# Side-chain edits in a nanobody designed against bacterial endonuclease V

Target, bacterial endonuclease V: MLVALDVDYRVQGASAAGVVFRHWTDAAPARTCGAWVAQVEPYEPGAFFRRELPCLLAVLAEVQAPLRTVIVDGYVWLGEGEPGLGAHLHRALGGQVPVVGVAKKPFRAAPAVPVVRGGSQQPLFVTAIGTDTQAAAAQVAAMHGPHRLPTLLKLADRACRDAPTP

Starting nanobody (VHH): EVQLQASGGGLVQAGGSLRLSCAASGSISRIRSMAWYRQSPGKERELVAKSILKWTDYADSVKGRFTISNDAAKNTVDLQMNSLKPEDTAVYYCNANARLSGDPSFFGYDVWGQGTQVTVSS

Folding the sequences together gives this model.
Amino acid sequence: MLVALDVDYRVQGASAAGVVFRHWTDAAPARTCGAWVAQVEPYEPGAFFRRELPCLLAVLAEVQAPLRTVIVDGYVWLGEGEPGLGAHLHRALGGQVPVVGVAKKPFRAAPAVPVVRGGSQQPLFVTAIGTDTQAAAAQVAAMHGPHRLPTLLKLADRACRDAPTP
Amino acid sequence: EVQLQASGGGLVQAGGSLRLSCAASGSISRIRSMAWYRQSPGKERELVAKSILKWTDYADSVKGRFTISNDAAKNTVDLQMNSLKPEDTAVYYCNANARLSGDPSFFGYDVWGQGTQVTVSS
């Protein structure tokens, strides 16, 4: 199984969602899951992952399926050897599950592979740990959908945003 | 209904040890995370230790002295507190995020235990 994760921050806490699917090119999820995190860490410049990592782990505890890839909205690497959100997540999962980061905005020296899709000239930026980054970028390029954002990545964003605050 | 039962608090001299235990009960299909918080008089509640899946995190002030562990079979989380200091004196609260049996909600359920007092004398 693969899972695409995203988080929506609100005044009362954070809504995290996971879209679980079987193949990179799937048009529909096998299922979706969510987690509410009431005690969100304050935003810390230079330590962006500290707020989001617990949220991602909370929804990953719902997945309960063998995962061969986790996809996050952001960077695995912020620079050569500089860990970002995805690298911290990979370590938190015991280093056994590949993590692919798909970011919508460029980040200075991040070792990202650009992916142009859906007729858009604004690339997605792919980084990875536990798998080859070029191979991961090819898979992101092949994901379902006619737009810049793949169908299932857009679904993860909508799932976390649309769920009502508990 | 999910209930958290915290136990193991008490009075101990500086340098001593205590083990707190938190047991979850009720119509639980799954526990997703467990944590310990503490609150001293006049201060805000602070995270002490958290466990999600195999990931653990600790407040800087307790790293190397406190250890969180869980037992999924018993639905318990323990906090082993070693080398206790007077500044560790607080009410300790356990917290869990859980899925209830038959719960259709997207998010599941967040619950707090009642506090247990830990007092460390000099």

The site spans a helix carrying target Leu53, Pro54, Leu57, Leu60, Ala61 and Glu62, strands carrying Ser15 and Thr32 to Trp36, and the tail around Ala163 and Pro166. Numbering is sequential along each chain and follows no antibody scheme. All structures and outcomes are computed, and none has been checked by experiment.

In the starting binder, Ile52, Leu53 and Trp55 of CDR2 cover the nonpolar face of the helix. Arg30 and Arg32 of CDR1 and Arg99 of CDR3 form salt bridges with target Glu62, while Phe106 and Phe107 of CDR3 lie across the strands and tail.

## The strand edge and target Glu62

Trial 1 makes the edit Phe107→Arg, and predicted recognition of the target is better than in the starting design. The phenyl ring rests against target Ser15, Gly34, Ala35, Trp36, Ala163 and Pro166. Arginine keeps the packing with Gly34 and Ala163, hydrogen-bonds to Ser15 and the Ala35 backbone, and pairs its own backbone with that of Trp36.

Elsewhere, binder Tyr37 and Leu47 reach target Glu41, and binder Lys50 bonds to the backbone of target Gln39. Binder Arg32 loses its hydrogen bond to target Gly34, and binder Phe106 leaves target Cys33 and Gly34. The new polar contacts may outweigh these losses. The variant becomes the running best.

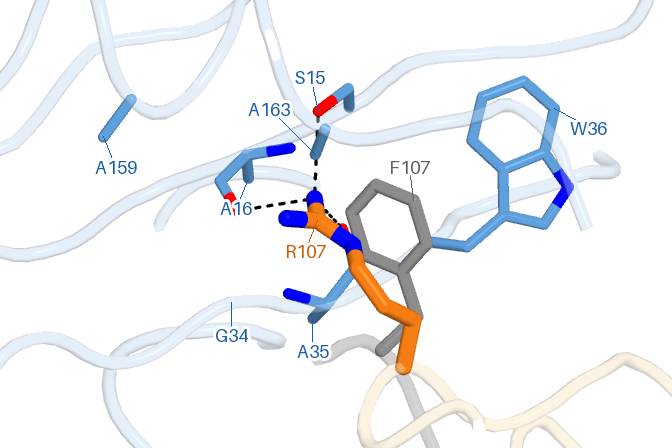
Phe107→Arg, with the old side chain in gray, the new one in orange, and target residues including Ser15, Ala35 and Trp36 in blue. Dashes in these pictures mark polar contacts in a single prediction; the discussion ignores those that don't recur across predictions.

Trial 2, Arg32→Asn, gives a large decline in predicted affinity from the running best. Arg32 lies against target Ala35 and Ala58 and pairs with Glu62. The shorter, neutral asparagine cannot form that salt bridge, which may matter in this background, but the variant has no reliable placement from which to read new contacts.

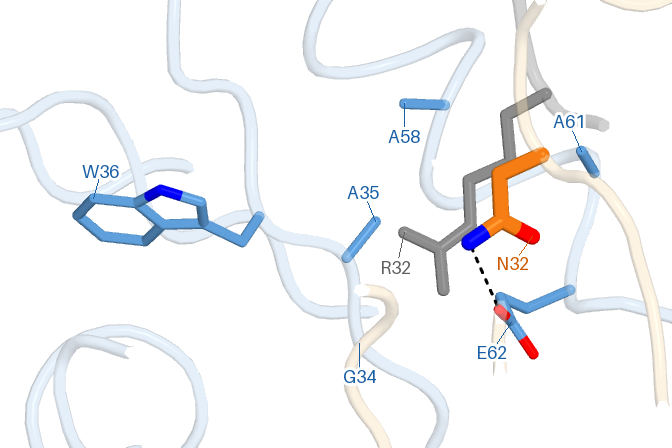
Arg32→Asn near target Ala35, Ala58, Ala61 and Glu62.

In trial 3, Arg32→Asn/Ser101→Ala/Arg107→Phe, predicted affinity rises sharply. Asn32 sits against target Ala61 and Glu62, with a hydrogen bond to Glu62 in place of the salt bridge. Phe107 recovers its original contacts, and those gained by binder Tyr37, Leu47 and Lys50 disappear. Binder Leu53 picks up target Leu60, and binder Phe106 picks up target Thr32 and Cys33. Residue 101 makes no lasting contact in either form.

The same asparagine fares badly in trial 2, so its effect appears to depend on residue 107, residue 101 or both. No single edit can take the credit, and all three pass into the new running best.

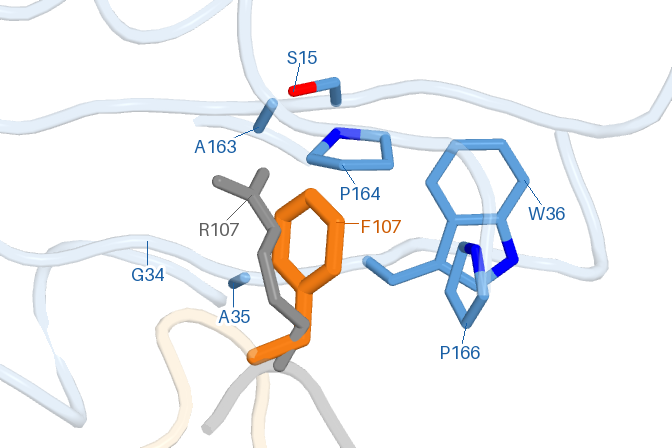
Arg107→Phe among target Ser15, Gly34, Ala35, Trp36, Ala163 and Pro166.

## CDR3 against the strands and tail

In trial 4, Phe106→Ala, modelled recognition is far poorer. Phe106 covers target Thr32, Cys33, Gly34 and Ala163, whereas the alanine variant cannot be placed with confidence. Small target residues such as glycine and alanine leave room for a ring to lie close to the backbone, and a methyl group probably leaves that space unfilled.

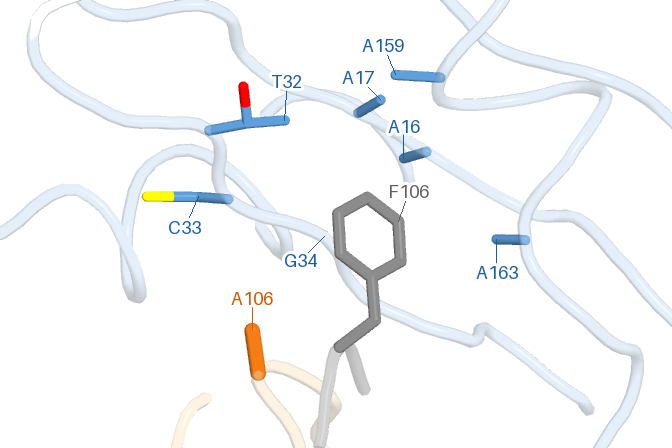
Phe106→Ala beside target Thr32, Cys33, Gly34 and Ala163.

Trial 5, Gly108→Leu, brings a steep decline in computed affinity. Glycine only grazes target Glu62, while leucine meets target Ala35, and binder Asp110 gains a hydrogen bond to target Gln39. However, binder Asn32 exchanges its packing against target Ala61 and Glu62 for Ala58, and binder Arg30 no longer rests against target Gln64. The added bulk seems to disturb the fit of CDR1.

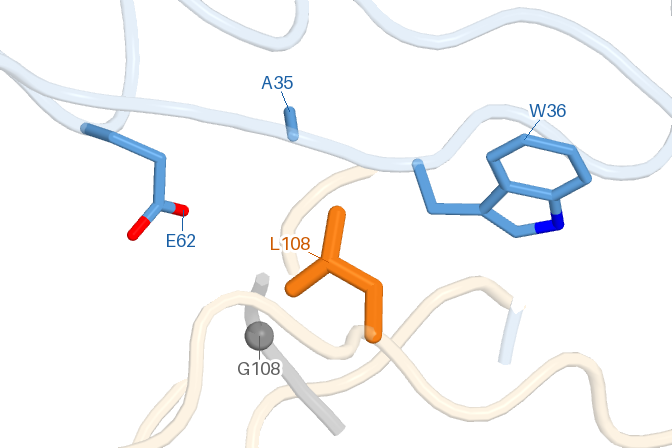
Gly108→Leu with target Ala35, Trp36 and Glu62.

For trial 6, Leu53→Arg/Asn97→Gly/Phe107→Tyr, expected affinity falls far below the running best. Beforehand, binder Leu53 contacts target Leu60 and Ala61, binder Asn97 brushes target Trp36, and Phe107 spans the strands and tail. No dependable binding arrangement emerges afterwards. A charge on a nonpolar patch, a looser loop and an added hydroxyl are all possible costs that this trial cannot separate.

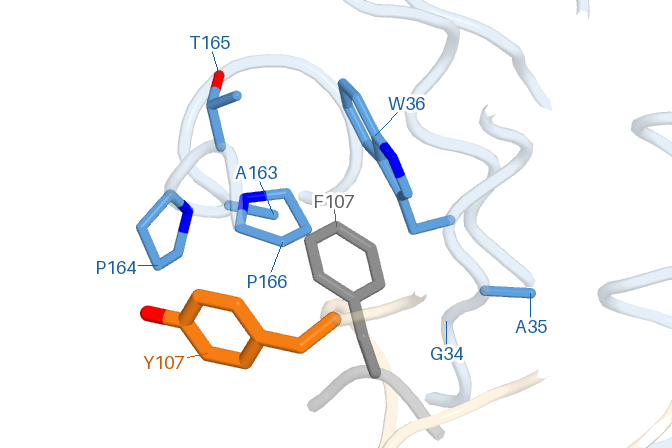
Phe107→Tyr near target Gly34, Ala35, Trp36, Ala163 and Pro166.

With Phe107→His in trial 7, predicted recognition is much poorer. Histidine retains target Ala35, Trp36, Ala163 and Pro166 and hydrogen-bonds to Ser15, but loses Gly34. Binder Phe106 also reaches target Ala17, and binder Asp110 bonds to the backbone of target Ala38. These contacts do not explain so large a loss, although a smaller, more polar ring may be less favorable to bury.

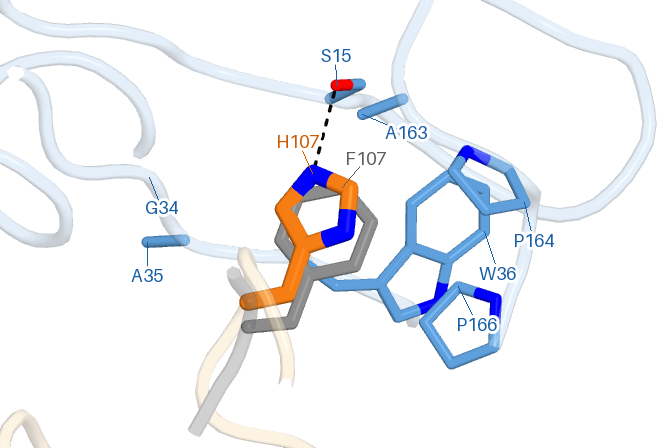
Phe107→His among target Ser15, Ala35, Trp36, Ala163 and Pro166.

Trial 8, Asn32→Lys/Phe106→Gly/Phe107→Arg, shows a large decline in modelled affinity. Lys32 forms a salt bridge with target Glu62 but lacks the Ala61 contact. Gly106 only skims target Gly34 and Glu62, and Arg107 contacts just Pro166. Binder Tyr37, Leu47 and Lys50 regain their trial 1 contacts, while binder Arg30 and Leu53 lose packing with target Gln64 and Leu60, respectively.

Arg107 lacks the hydrogen bonds it makes in trial 1, so removing both rings plausibly leaves the strands with little to hold them.

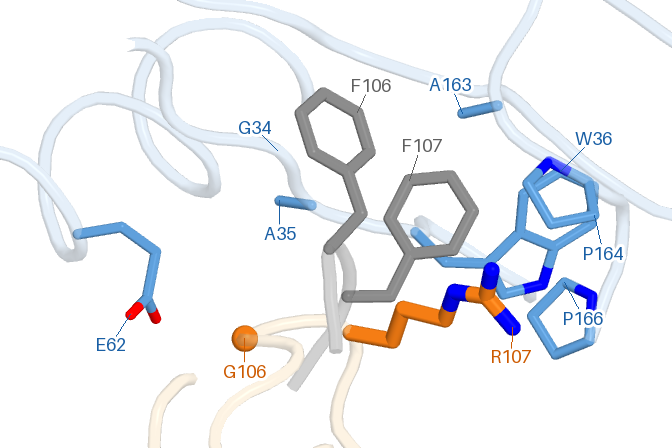
Phe106→Gly/Phe107→Arg with target Gly34, Trp36, Glu62 and Pro166.

## The helix face and the neighboring strands

For trial 9, Asn32→Leu/Leu53→Thr/Phe107→Asn, predicted affinity falls steeply. The position of the variant on the target is uncertain, so only the old contacts offer guidance. Leucine's side chain cannot replace the hydrogen bond to target Glu62, threonine offers less nonpolar surface to target Leu60 and Ala61, and asparagine has no ring to lay across the strands. Any of these could contribute.

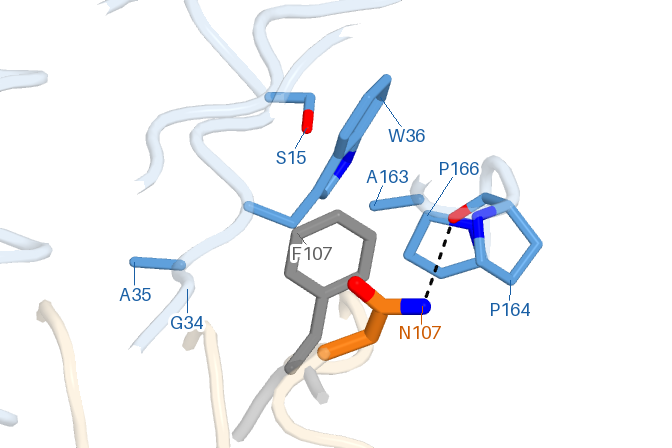
Phe107→Asn near target Ser15, Gly34, Trp36, Ala163 and Pro166.

In trial 10, Leu53→Val, computed recognition is far poorer. The binder's leucine reaches target Leu60 and Ala61, and with valine no well-defined complex forms in the prediction. Valine is also nonpolar, but it is shorter and branches next to the backbone, which suggests that this patch requires reach and shape as well as hydrophobicity.

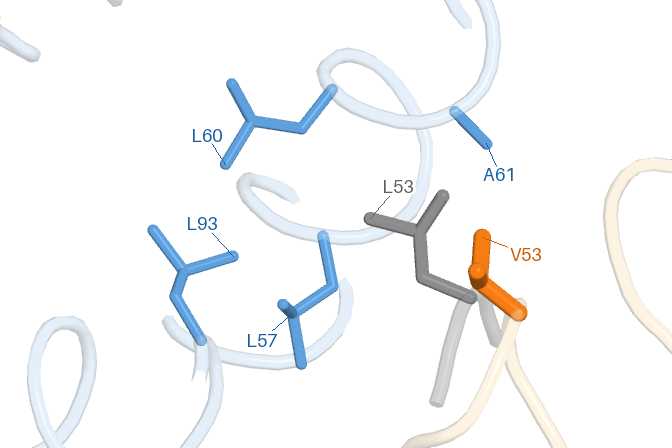
Binder Leu53→Val facing target Leu57, Leu60, Ala61 and Leu93.

Trial 11, Leu53→Glu/Phe106→Leu/Phe107→Ser, produces a large decline in expected affinity. The original side chains cover the target helix at Leu60 and Ala61 as well as the strands and tail, and their replacements cannot be reliably located. Adding a charge at the helix while removing both rings probably weakens both regions, though the share of each edit is unknown.

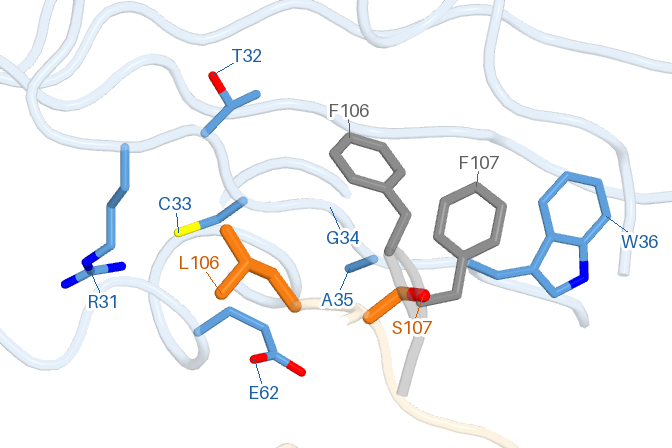
Phe106→Leu/Phe107→Ser, with the variant laid onto the earlier design's pose, near target Thr32 to Trp36 and Glu62.

For Phe107→Pro in trial 12, modelled affinity drops far below the running best. The ring's contacts extend from target Ser15 and Trp36 to Pro166, and the proline variant settles into no clear arrangement. Proline restricts the backbone and offers neither phenylalanine's broad face nor arginine's hydrogen-bond donors, so it likely supports neither way of engaging this surface.

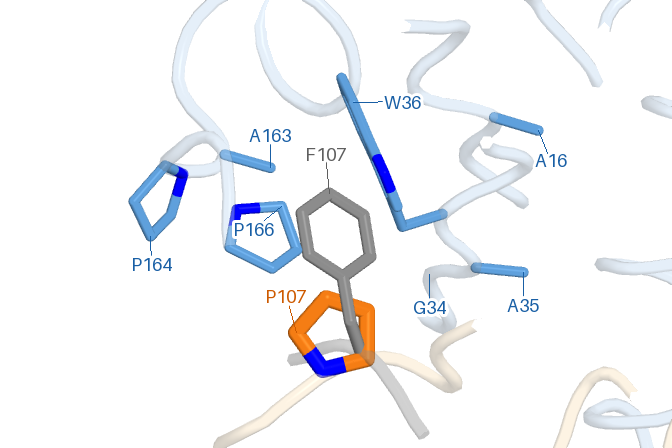
Phe107→Pro beside target Gly34, Ala35, Trp36, Ala163 and Pro166.

In trial 13, Phe106→Thr, predicted recognition is much poorer. No trustworthy contacts replace those with target Thr32, Cys33, Gly34 and Ala163. Like alanine, threonine is probably too small to cover this surface, and it also introduces a hydroxyl that needs a partner.

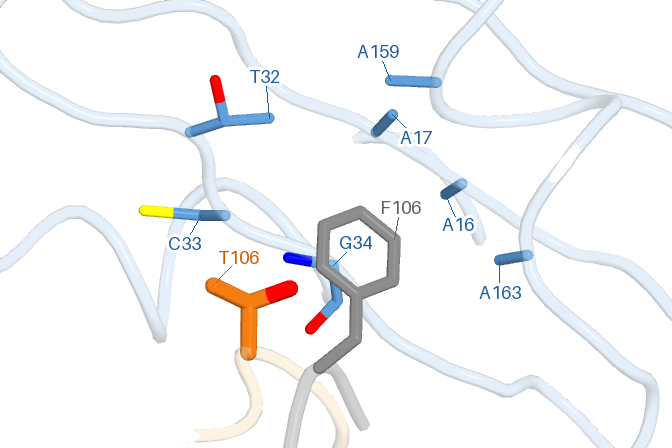
Phe106→Thr, superimposed on the earlier design's pose, with target Thr32, Cys33, Gly34 and Ala163.

Trial 14, Ile52→Pro, gives a steep decline in computed affinity. Ile52 leans on target Leu57 in the running best, and the variant's placement is unresolved. Proline may both remove that nonpolar contact and reshape the loop that presents binder Leu53 and Trp55.

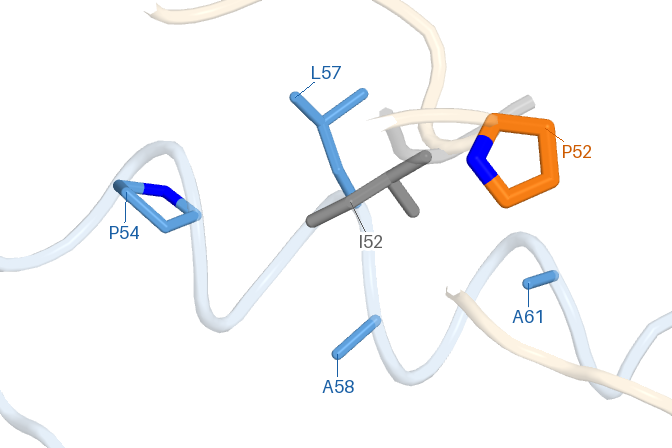
Ile52→Pro, overlaid on the earlier design's pose, near target Pro54, Leu57, Ala58 and Ala61.

For Trp55→Ile in trial 15, predicted affinity falls, though less severely. Tryptophan spans target Leu53, Pro54, Leu57 and Ala92, of which isoleucine keeps only Ala92. Binder Ile52 gains target Ala61, and binder Leu53 gains target Leu57. These neighbors may partly make up for the loss of the broad indole ring.

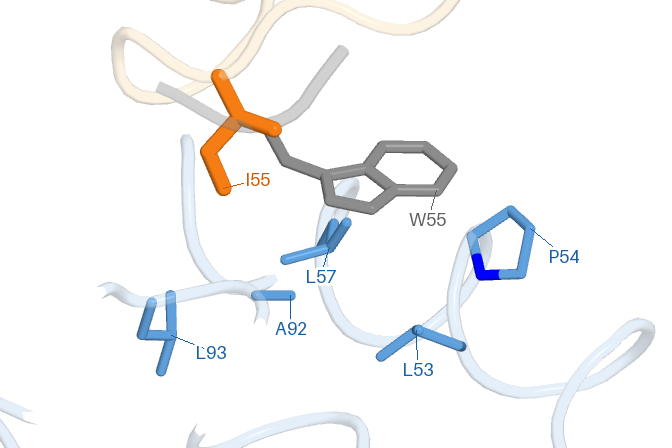
Trp55→Ile against target Leu53, Pro54, Leu57, Ala92 and Leu93.

## Along the CDR3 loop

In trial 16, Phe106→Tyr, modelled recognition is far poorer. Phenylalanine fits against target Thr32, Cys33, Gly34 and Ala163, yet adding a hydroxyl leaves the complex poorly defined. The ring tip may lack space or a hydrogen-bond partner. Together with the alanine and threonine results, this points to a need for a large nonpolar side chain that fits closely.

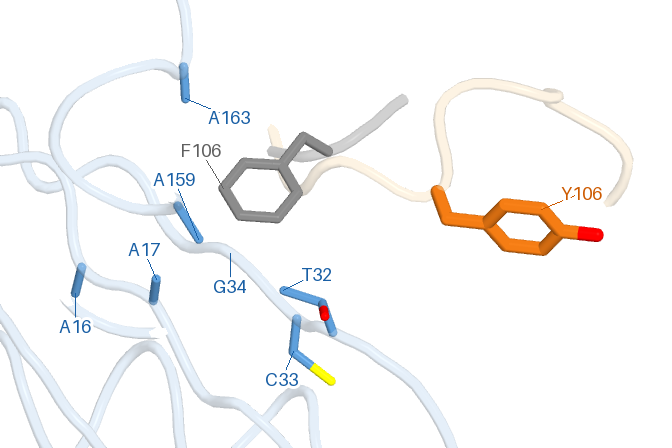
Phe106→Tyr, laid onto the earlier design's pose, near target Ala17, Thr32, Cys33, Gly34 and Ala163.

Trial 17, Gly108→Asp, brings a large decline in expected affinity. Glycine lies just within reach of target Glu62, and the aspartate variant has no convincing placement. Repulsion between the carboxylates is possible, but neutral leucine also fares badly, so limited room or a need for glycine's flexibility would better explain both results.

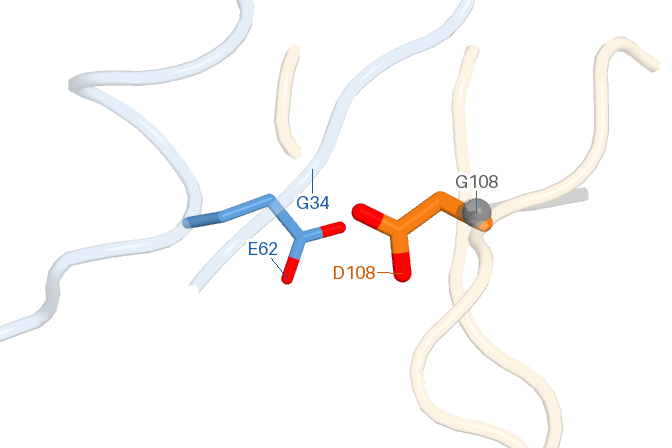
Gly108→Asp, superimposed on the earlier design's pose, with target Gly34 and Glu62.

For Ala98→Val in trial 18, predicted affinity rises above the running best, which is still the trial 3 design. Neither residue makes a persistent contact with the target, so the contacts do not explain the gain. Valine might steady the base of CDR3. The edit is kept.

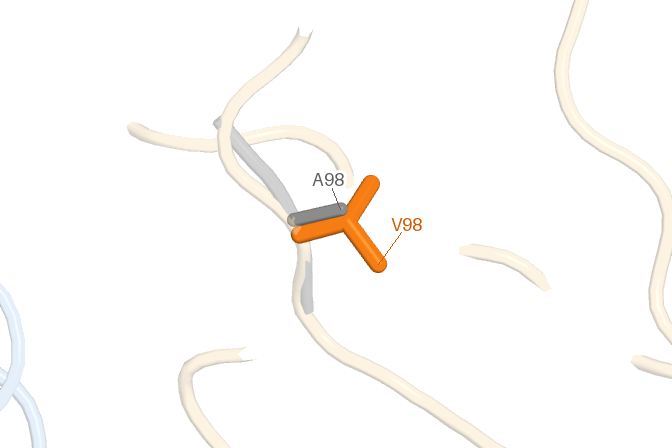
Ala98→Val, with no target residue close enough to be drawn.

## The interface as a whole

The best design overall carries Arg32→Asn/Ala98→Val/Ser101→Ala relative to the start. Its predicted binding is far better than that of the starting design, and its interface is modelled with confidence.

Final nanobody: EVQLQASGGGLVQAGGSLRLSCAASGSISRINSMAWYRQSPGKERELVAKSILKWTDYADSVKGRFTISNDAAKNTVDLQMNSLKPEDTAVYYCNANVRLAGDPSFFGYDVWGQGTQVTVSS

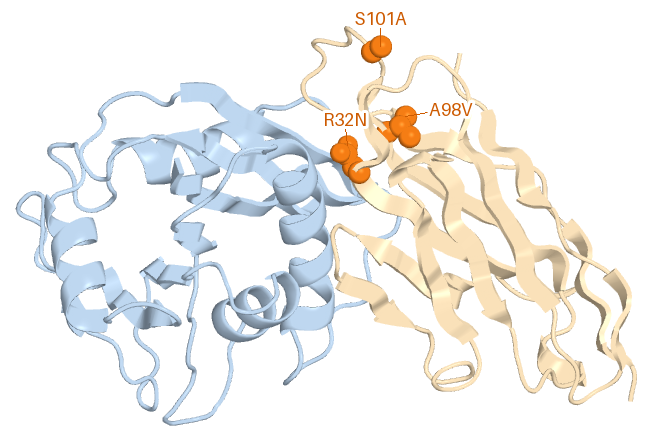
The final complex, with the target in pale blue, the binder in pale orange, and the side chains that differ from the start as orange spheres.

On the strands and tail, the predictions favor phenylalanine at binder positions 106 and 107. Every replacement tried at 106, alone or in combination, fares much worse. At 107, histidine and proline are strongly disfavored, and arginine helps in the starting background but appears only in much poorer variants once Arg32 is replaced.

On the helix, they favor nonpolar side chains with enough reach: binder Ile52 at target Pro54 and Leu57, binder Leu53 at target Leu60 and Ala61, and binder Trp55 extending across to target Ala92. Target Glu62 suits polar partners, taking salt bridges from binder Arg30 and Arg99 and a hydrogen bond from Asn32, which is favored in the company of Ala101 and Phe107. Away from the contacts, valine is preferred to alanine at binder position 98.

The predictions argue against shrinking binder Leu53, Trp55 or Phe106, adding a hydroxyl at 106, placing proline at 52 or 107, and introducing bulk or negative charge at Gly108.